Scientist: The target is a DUF2093 domain-containing protein from Pseudomonadota: MLNKLGLSGHGEAKVEYLDGDFRIISPGAYVLCAVTGERIPLEQLSLWSVDRQEAYATPQIALERTFPNAAKKKA

The starting nanobody, numbered sequentially along its chain, is: EVQLVESGGGLVQPGRSLTLSCAASGSILSTYIMGWYRQAPGKQRELVAAILGGATNAADSVKGRFTISRDNAKNSIYLQMNSLRPEDTALYYCARQSLWKPSLKYWGQGTQVTVSS

This is the structural model for those sequences.
Amino acid sequence: MLNKLGLSGHGEAKVEYLDGDFRIISPGAYVLCAVTGERIPLEQLSLWSVDRQEAYATPQIALERTFPNAAKKKA
Amino acid sequence: EVQLVESGGGLVQPGRSLTLSCAASGSILSTYIMGWYRQAPGKQRELVAAILGGATNAADSVKGRFTISRDNAKNSIYLQMNSLRPEDTALYYCARQSLWKPSLKYWGQGTQVTVSS
């Protein structure tokens, strides 16, 4: 479905993260990874923290964010 | 709910290896963070290694020596500990937590690892 002017299907969405689900507050196509700033398409969004209200692009990023003192960061 | 049972601890000499096991009664599939923690006497409990999906990490103090792994068929996770040092002496715990709410953890009872001459 083509969204006229991109108001409902373009740009960064605003999302409320919940236990096992998320709710779209403001329409968009993606959210940003809290750690890297990469775009995460909403259809691929599966990794987030409720406590931090953050999304993560990959499991590795999520682990590093969850356990920053344990992670070996890329130099 | 889930029950976690650690095993494989013991007394070993420095430089030797041990494998810890954690058997779970509930799901430990890729949607959960599974982790090994340890607590030495007089110290706070610290993360040793964690696994989520296909990704793993380990504390700097054990990186390169300890490896976490998961066996879905046995519903278990493991910690391979190589090149053990006296400072690795601790009670080792397995834990399960969800990524969405990491503060909700289920803990095992712990298994003691003692590294001494």

Colleague: Every structure and outcome here is computed, with none measured in an assay.

Scientist: The first round is N57W, in the binder's CDR2, where the asparagine rests against target L63. How does it compare with the start?

Colleague: It probably matches the start, which remains the parent sequence. The tryptophan lies against target F67 and hydrogen-bonds to its backbone, and binder Q97 also reaches F67. Losing the L63 contact may offset those gains.

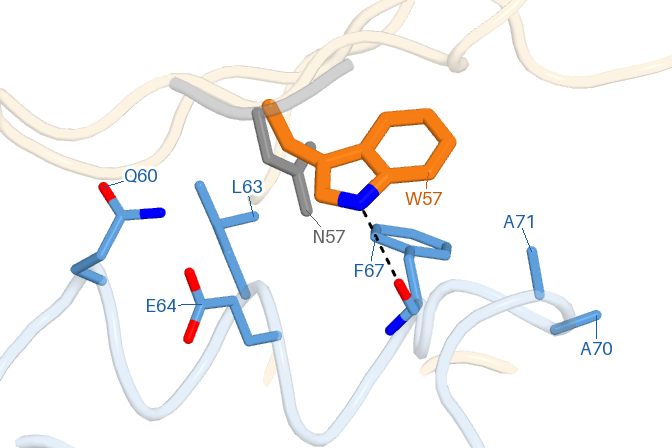
N57W near target L63, F67 and A70, with the old side chain gray, the new one orange and target residues blue. Here and below, any dashes link polar atoms that lie close in one sampled model; the text counts only contacts that most of the models share.

Scientist: In CDR2, A55 sits against target P59 and Q60, while A58 grazes target A70. Which way does binding move with A55T and A58W together?

Colleague: Downward, in the prediction. No reliable arrangement of the complex emerges, so I cannot describe new contacts or separate the two edits.

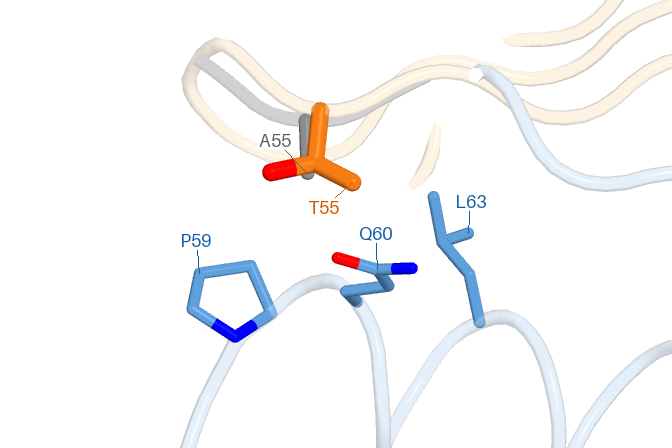
A55T beside target P59, Q60 and L63.

Scientist: I33, in CDR1, contacts target T66 and F67. What does I33E do to affinity?

Colleague: It is predicted to lower it, and the binder's placement becomes uncertain. A likely reason is the cost of stripping water from a carboxylate beside a nonpolar ring.

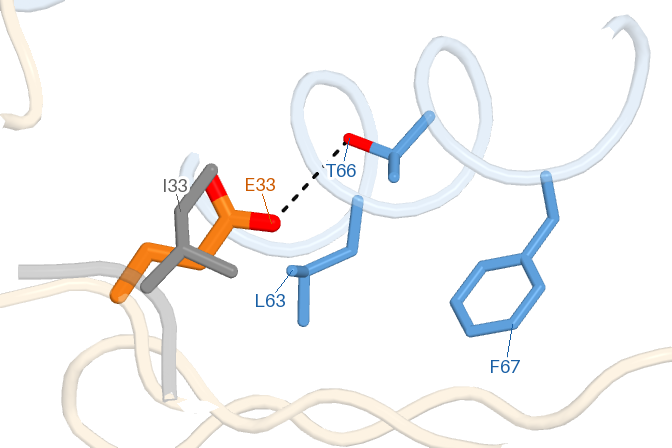
I33E with target L63, T66 and F67.

Scientist: W100, in CDR3, touches target G20 and W48 and shares a backbone hydrogen bond with target V50. Does W100V tighten or loosen binding?

Colleague: Seemingly neither, as modelled, so W100 stays. Valine meets target D19, W48 and V50, keeps the backbone bond and adds another to target D51, while binder L99 gains contact with W48. This position may work largely through its backbone.

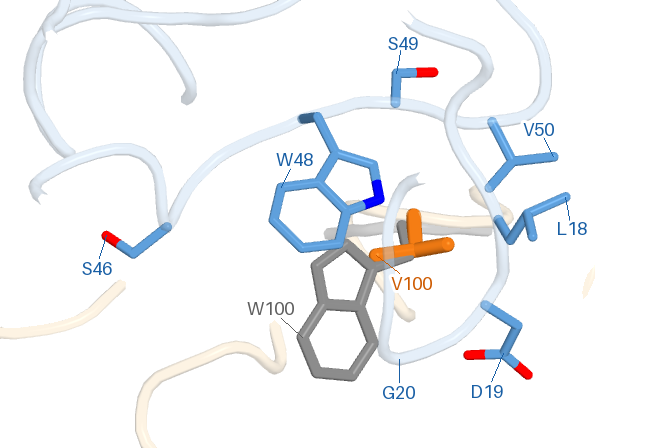
W100V among target D19, G20, W48 and V50.

Scientist: How does A55Y compare with the parent sequence, replacing the alanine against target P59 and Q60?

Colleague: It probably underperforms by a wide margin. There is no dependable bound structure to inspect, but a tyrosine ring may not fit where a methyl group meets the target helix.

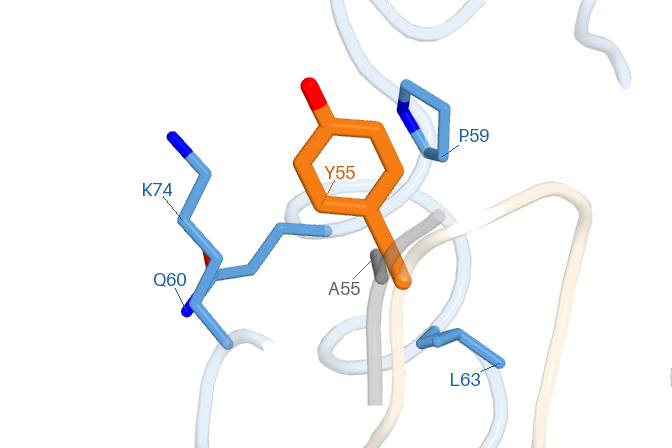
A55Y next to target P59, Q60 and L63.

Scientist: K101, in CDR3, only brushes target D19 and D51. In which direction does K101R take binding?

Colleague: Upward: predicted binding improves, and K101R enters the parent sequence. Arginine forms salt bridges with both aspartates and lies against target V50, while binder L99 picks up target W48. Its broad guanidinium group can plausibly span two acidic loop residues better than lysine's single amine.

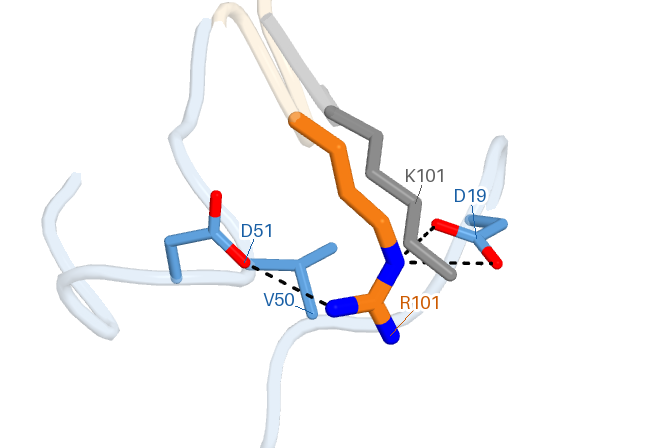
K101R with target D19, V50 and D51.

Scientist: What does N57L do to affinity, replacing the asparagine on target L63?

Colleague: It raises the predicted affinity and is carried forward. Leucine keeps L63 and adds target F67 and A70. It seems to fit across this nonpolar patch, whereas tryptophan trades one contact for another.

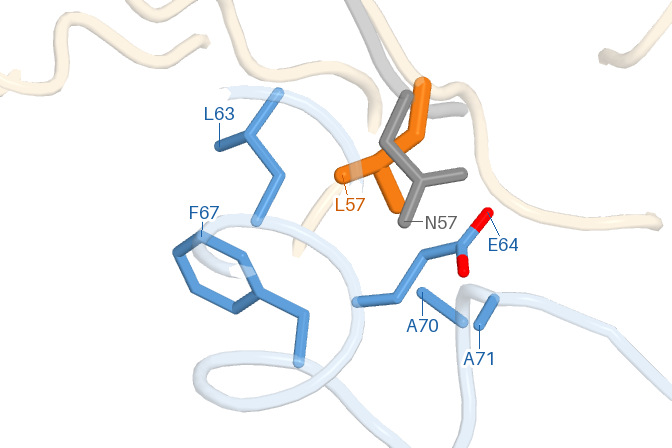
N57L beside target L63, F67 and A70.

Scientist: R101 now pairs with target D19 and D51, and binder P102 leans on target T66. Do R101N and P102Y together tighten or loosen binding?

Colleague: They loosen it, by the look of the prediction. Asparagine holds no consistent contact, tyrosine only skims D51, and binder W100 loses a backbone bond to D51. The missing salt bridges may matter, but so may replacing a proline that constrains the loop.

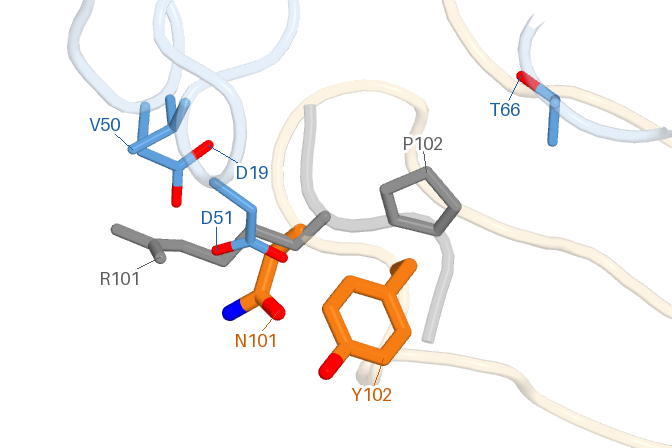
R101N and P102Y with target D19, V50, D51 and T66.

Scientist: L52, in CDR2, rests on target P59 and L63. How does L52F measure up?

Colleague: It probably matches the parent sequence, which keeps leucine. Phenylalanine retains both contacts and also reaches target L47 and A62, so touching more of the target brings no evident advantage here.

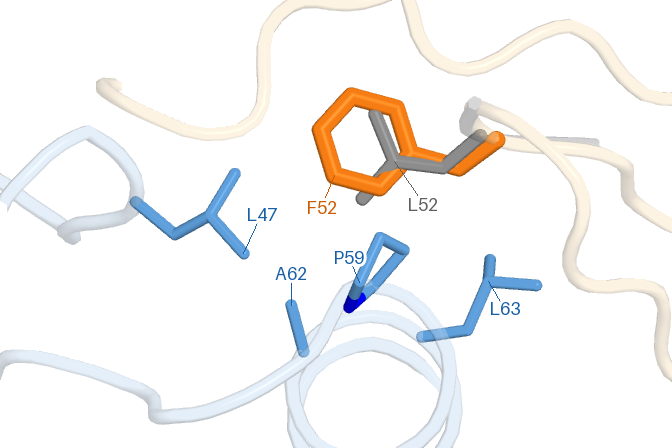
L52F among target L47, P59, A62 and L63.

Scientist: This round combines A58Y, at the fringe of target A70, with R101G, at the arginine bridging target D19 and D51. Which way does binding go?

Colleague: Downward, as computed. Tyrosine still only grazes A70, and glycine scarcely reaches target V50 and D51. Binder P102 loses target T66, although binder L57 gains target A71. Lost charge pairing and a floppier loop are plausible causes, but neither edit is tested alone.

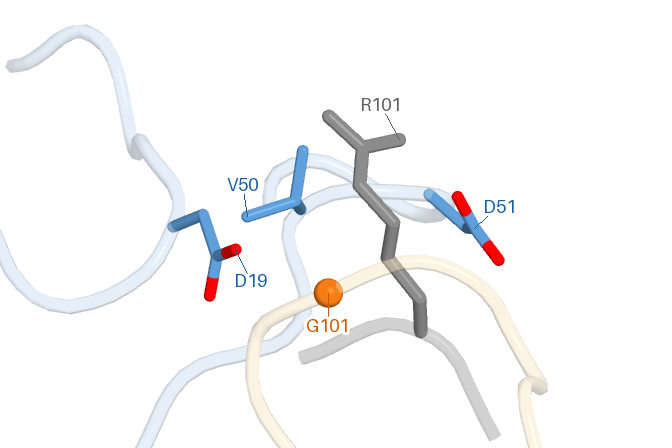
R101G near target D19, V50 and D51.

Scientist: S103, in CDR3, has only a glancing contact with target D51. What does S103R do to affinity?

Colleague: Nothing meaningful: predicted affinity holds steady, and serine stays. The new arginine forms a salt bridge with D51, but binder R101 stops packing against that residue. The two arginines may be competing for one partner.

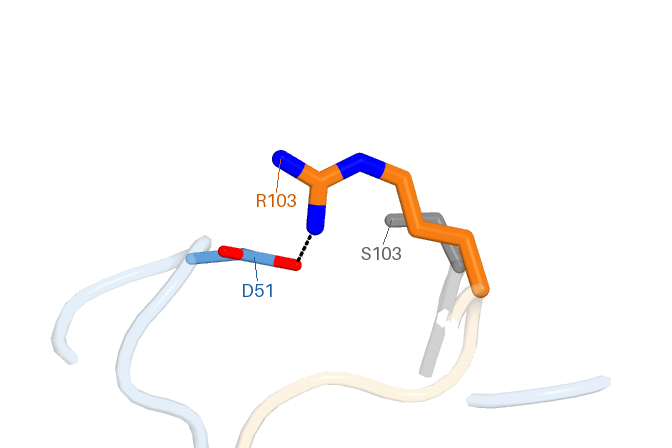
S103R with target D51.

Scientist: Binder A59, in CDR2, hardly reaches target A70. Is binding tighter or looser with A59I?

Colleague: Apparently neither in the model, so the edit is not kept. Isoleucine makes the same marginal contact, which suggests the position is too peripheral for the extra bulk to count.

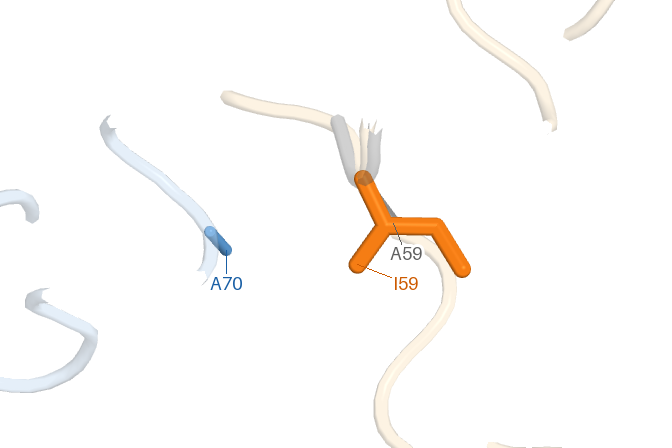
A59I near target A70.

Scientist: And how does A58H compare, at the neighbouring alanine that also skims target A70?

Colleague: It probably performs like the parent sequence, which is unchanged. Histidine remains at the edge of A70, seemingly with little to engage.

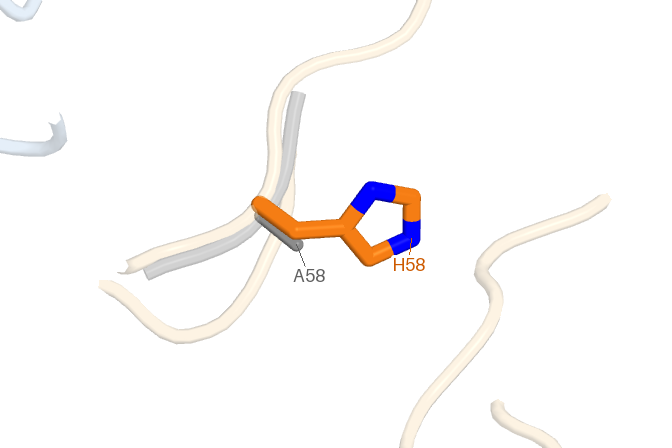
A58H, with no target residue near enough to be drawn.

Scientist: I33 now contacts target L63, T66 and F67, and R101 holds the target's two aspartates. What is the direction for I33L with R101N?

Colleague: Predicted binding deteriorates. Leucine keeps the same partners, but asparagine only brushes target D51. Binder L99 loses target Y56, and binder W100 loses its packing against target V50 and its backbone bond to D51. That points toward a disturbed CDR3, without clearing I33L.

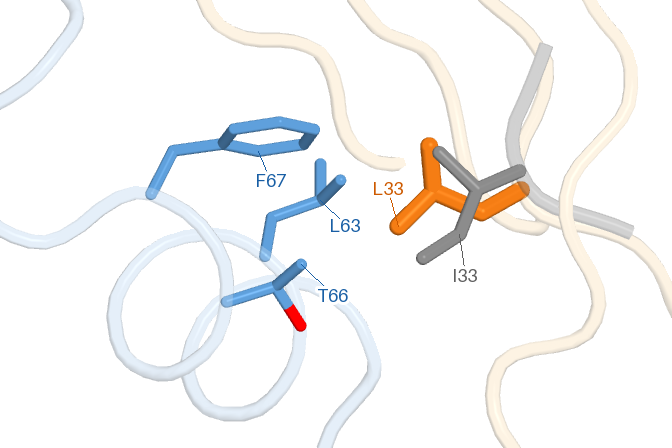
I33L beside target L63, T66 and F67.

Scientist: L99, in CDR3, nestles among target L47, W48, Y56 and A62. What does L99F do to affinity?

Colleague: It lowers the computed affinity. Phenylalanine keeps only L47 and W48, and target D51 loses both its backbone bond with binder W100 and its packing with binder R101. The ring may sit differently from leucine and shift the loop.

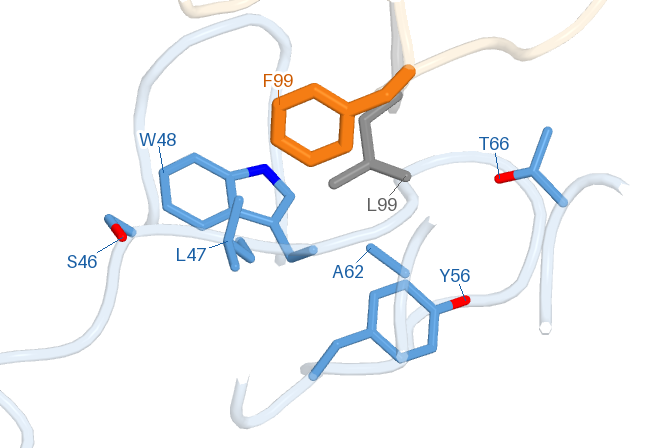
L99F among target L47, W48, Y56 and A62.

Scientist: W100 now touches target D19, G20, W48 and V50, with backbone bonds to target V50 and D51. Does W100F tighten or loosen binding?

Colleague: Neither is expected, and tryptophan stays. Phenylalanine keeps D19, G20, W48 and the V50 backbone bond. Binder L99 loses target W48 and Y56, and binder R101 loses its D19 salt bridge, so the contacts do not readily explain the tie. As with valine, though, the V50 bond survives.

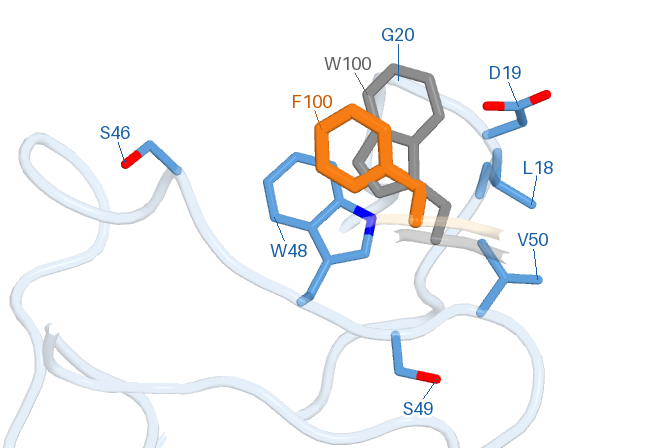
W100F with target D19, G20, W48 and V50.

Scientist: Binder I51, in CDR2, just grazes target L63, and L99 lies against target L47, W48, Y56 and A62. How do I51Y and L99W fare together?

Colleague: They probably outperform the parent sequence, and both are carried forward. Tyrosine still only grazes L63, while tryptophan covers target S46, L47 and W48. Binder L57 gains target A71, and binder Q97 gains target F67. However, binder I33 loses target T66, and target D51 loses its W100 backbone bond and R101 packing. The binder may settle differently overall, but neither edit can take the credit, and L99F argues against bulk alone as the reason.

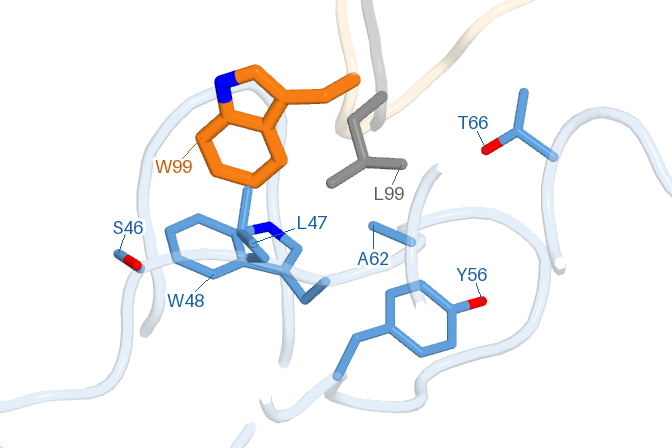
L99W near target S46, L47, W48 and Y56.

Scientist: In CDR2, A50 touches target F67, and L52 touches target P59 and L63. Which way do A50G and L52W move binding?

Colleague: Sharply downward in the prediction, with no trustworthy placement of the binder. Glycine removes a methyl contact and adds flexibility, while tryptophan may overfill a space that accepts phenylalanine. Either or both could be responsible.

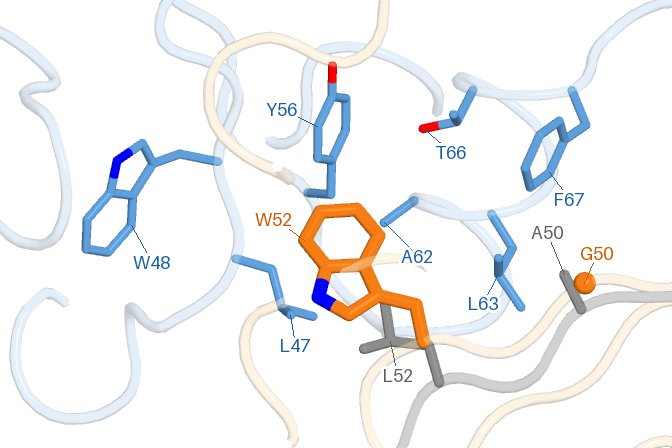
L52W and A50G with target L47, A62, L63 and F67.

Scientist: Q97, in CDR3, now lies against target F67. What does Q97I do to affinity?

Colleague: It raises the modelled affinity and joins the parent sequence. Yet isoleucine hardly touches F67, and a contact between binder D60 and target K73 disappears, so the contacts do not explain the gain.

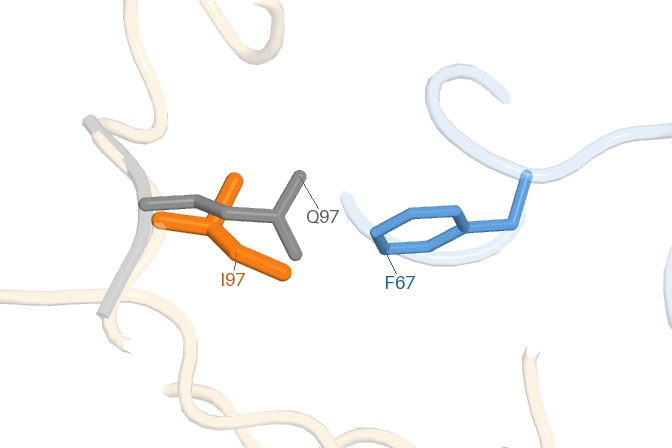
Q97I beside target F67.

Scientist: Which variant ranks highest overall?

Colleague: The one carrying I51Y, N57L, Q97I, L99W and K101R. It is predicted to bind far better than the start, with a confidently modelled interface: EVQLVESGGGLVQPGRSLTLSCAASGSILSTYIMGWYRQAPGKQRELVAAYLGGATLAADSVKGRFTISRDNAKNSIYLQMNSLRPEDTALYYCARISWWRPSLKYWGQGTQVTVSS

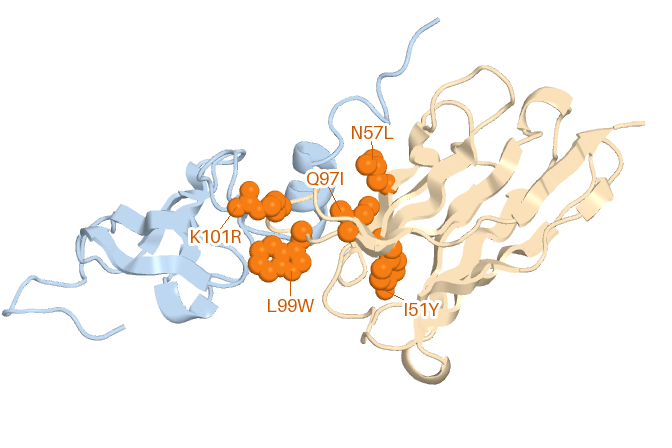
The whole final complex, with the target pale blue, the binder pale orange and the side chains that differ from the start as orange spheres.

Scientist: What does this target want from a binder?

Colleague: The predictions favor nonpolar cover over the target's stretch from P59 to A71, especially L63 and F67. Binder I33, A50, L52, A55, L57, P102 and framework L47 supply it. Leucine suits position 57, leucine or phenylalanine serves at 52, and 55 appears best kept small, next to the hydrogen bond from binder T56's backbone to target Q60.

Along the target's loops, they favor arginine at binder 101 to pair with D19 and D51, and a backbone bond from binder 100 to V50, which tryptophan, phenylalanine and valine all provide. Tryptophan at 99 is favored in company with tyrosine at 51, and isoleucine at 97 for reasons that remain unclear.

They disfavor glutamate at binder 33, tyrosine at 55, phenylalanine at 99, A50G combined with L52W, and each tested pair of edits that removes R101. Larger side chains at the peripheral positions 58 and 59, or another arginine at 103, offer no predicted benefit.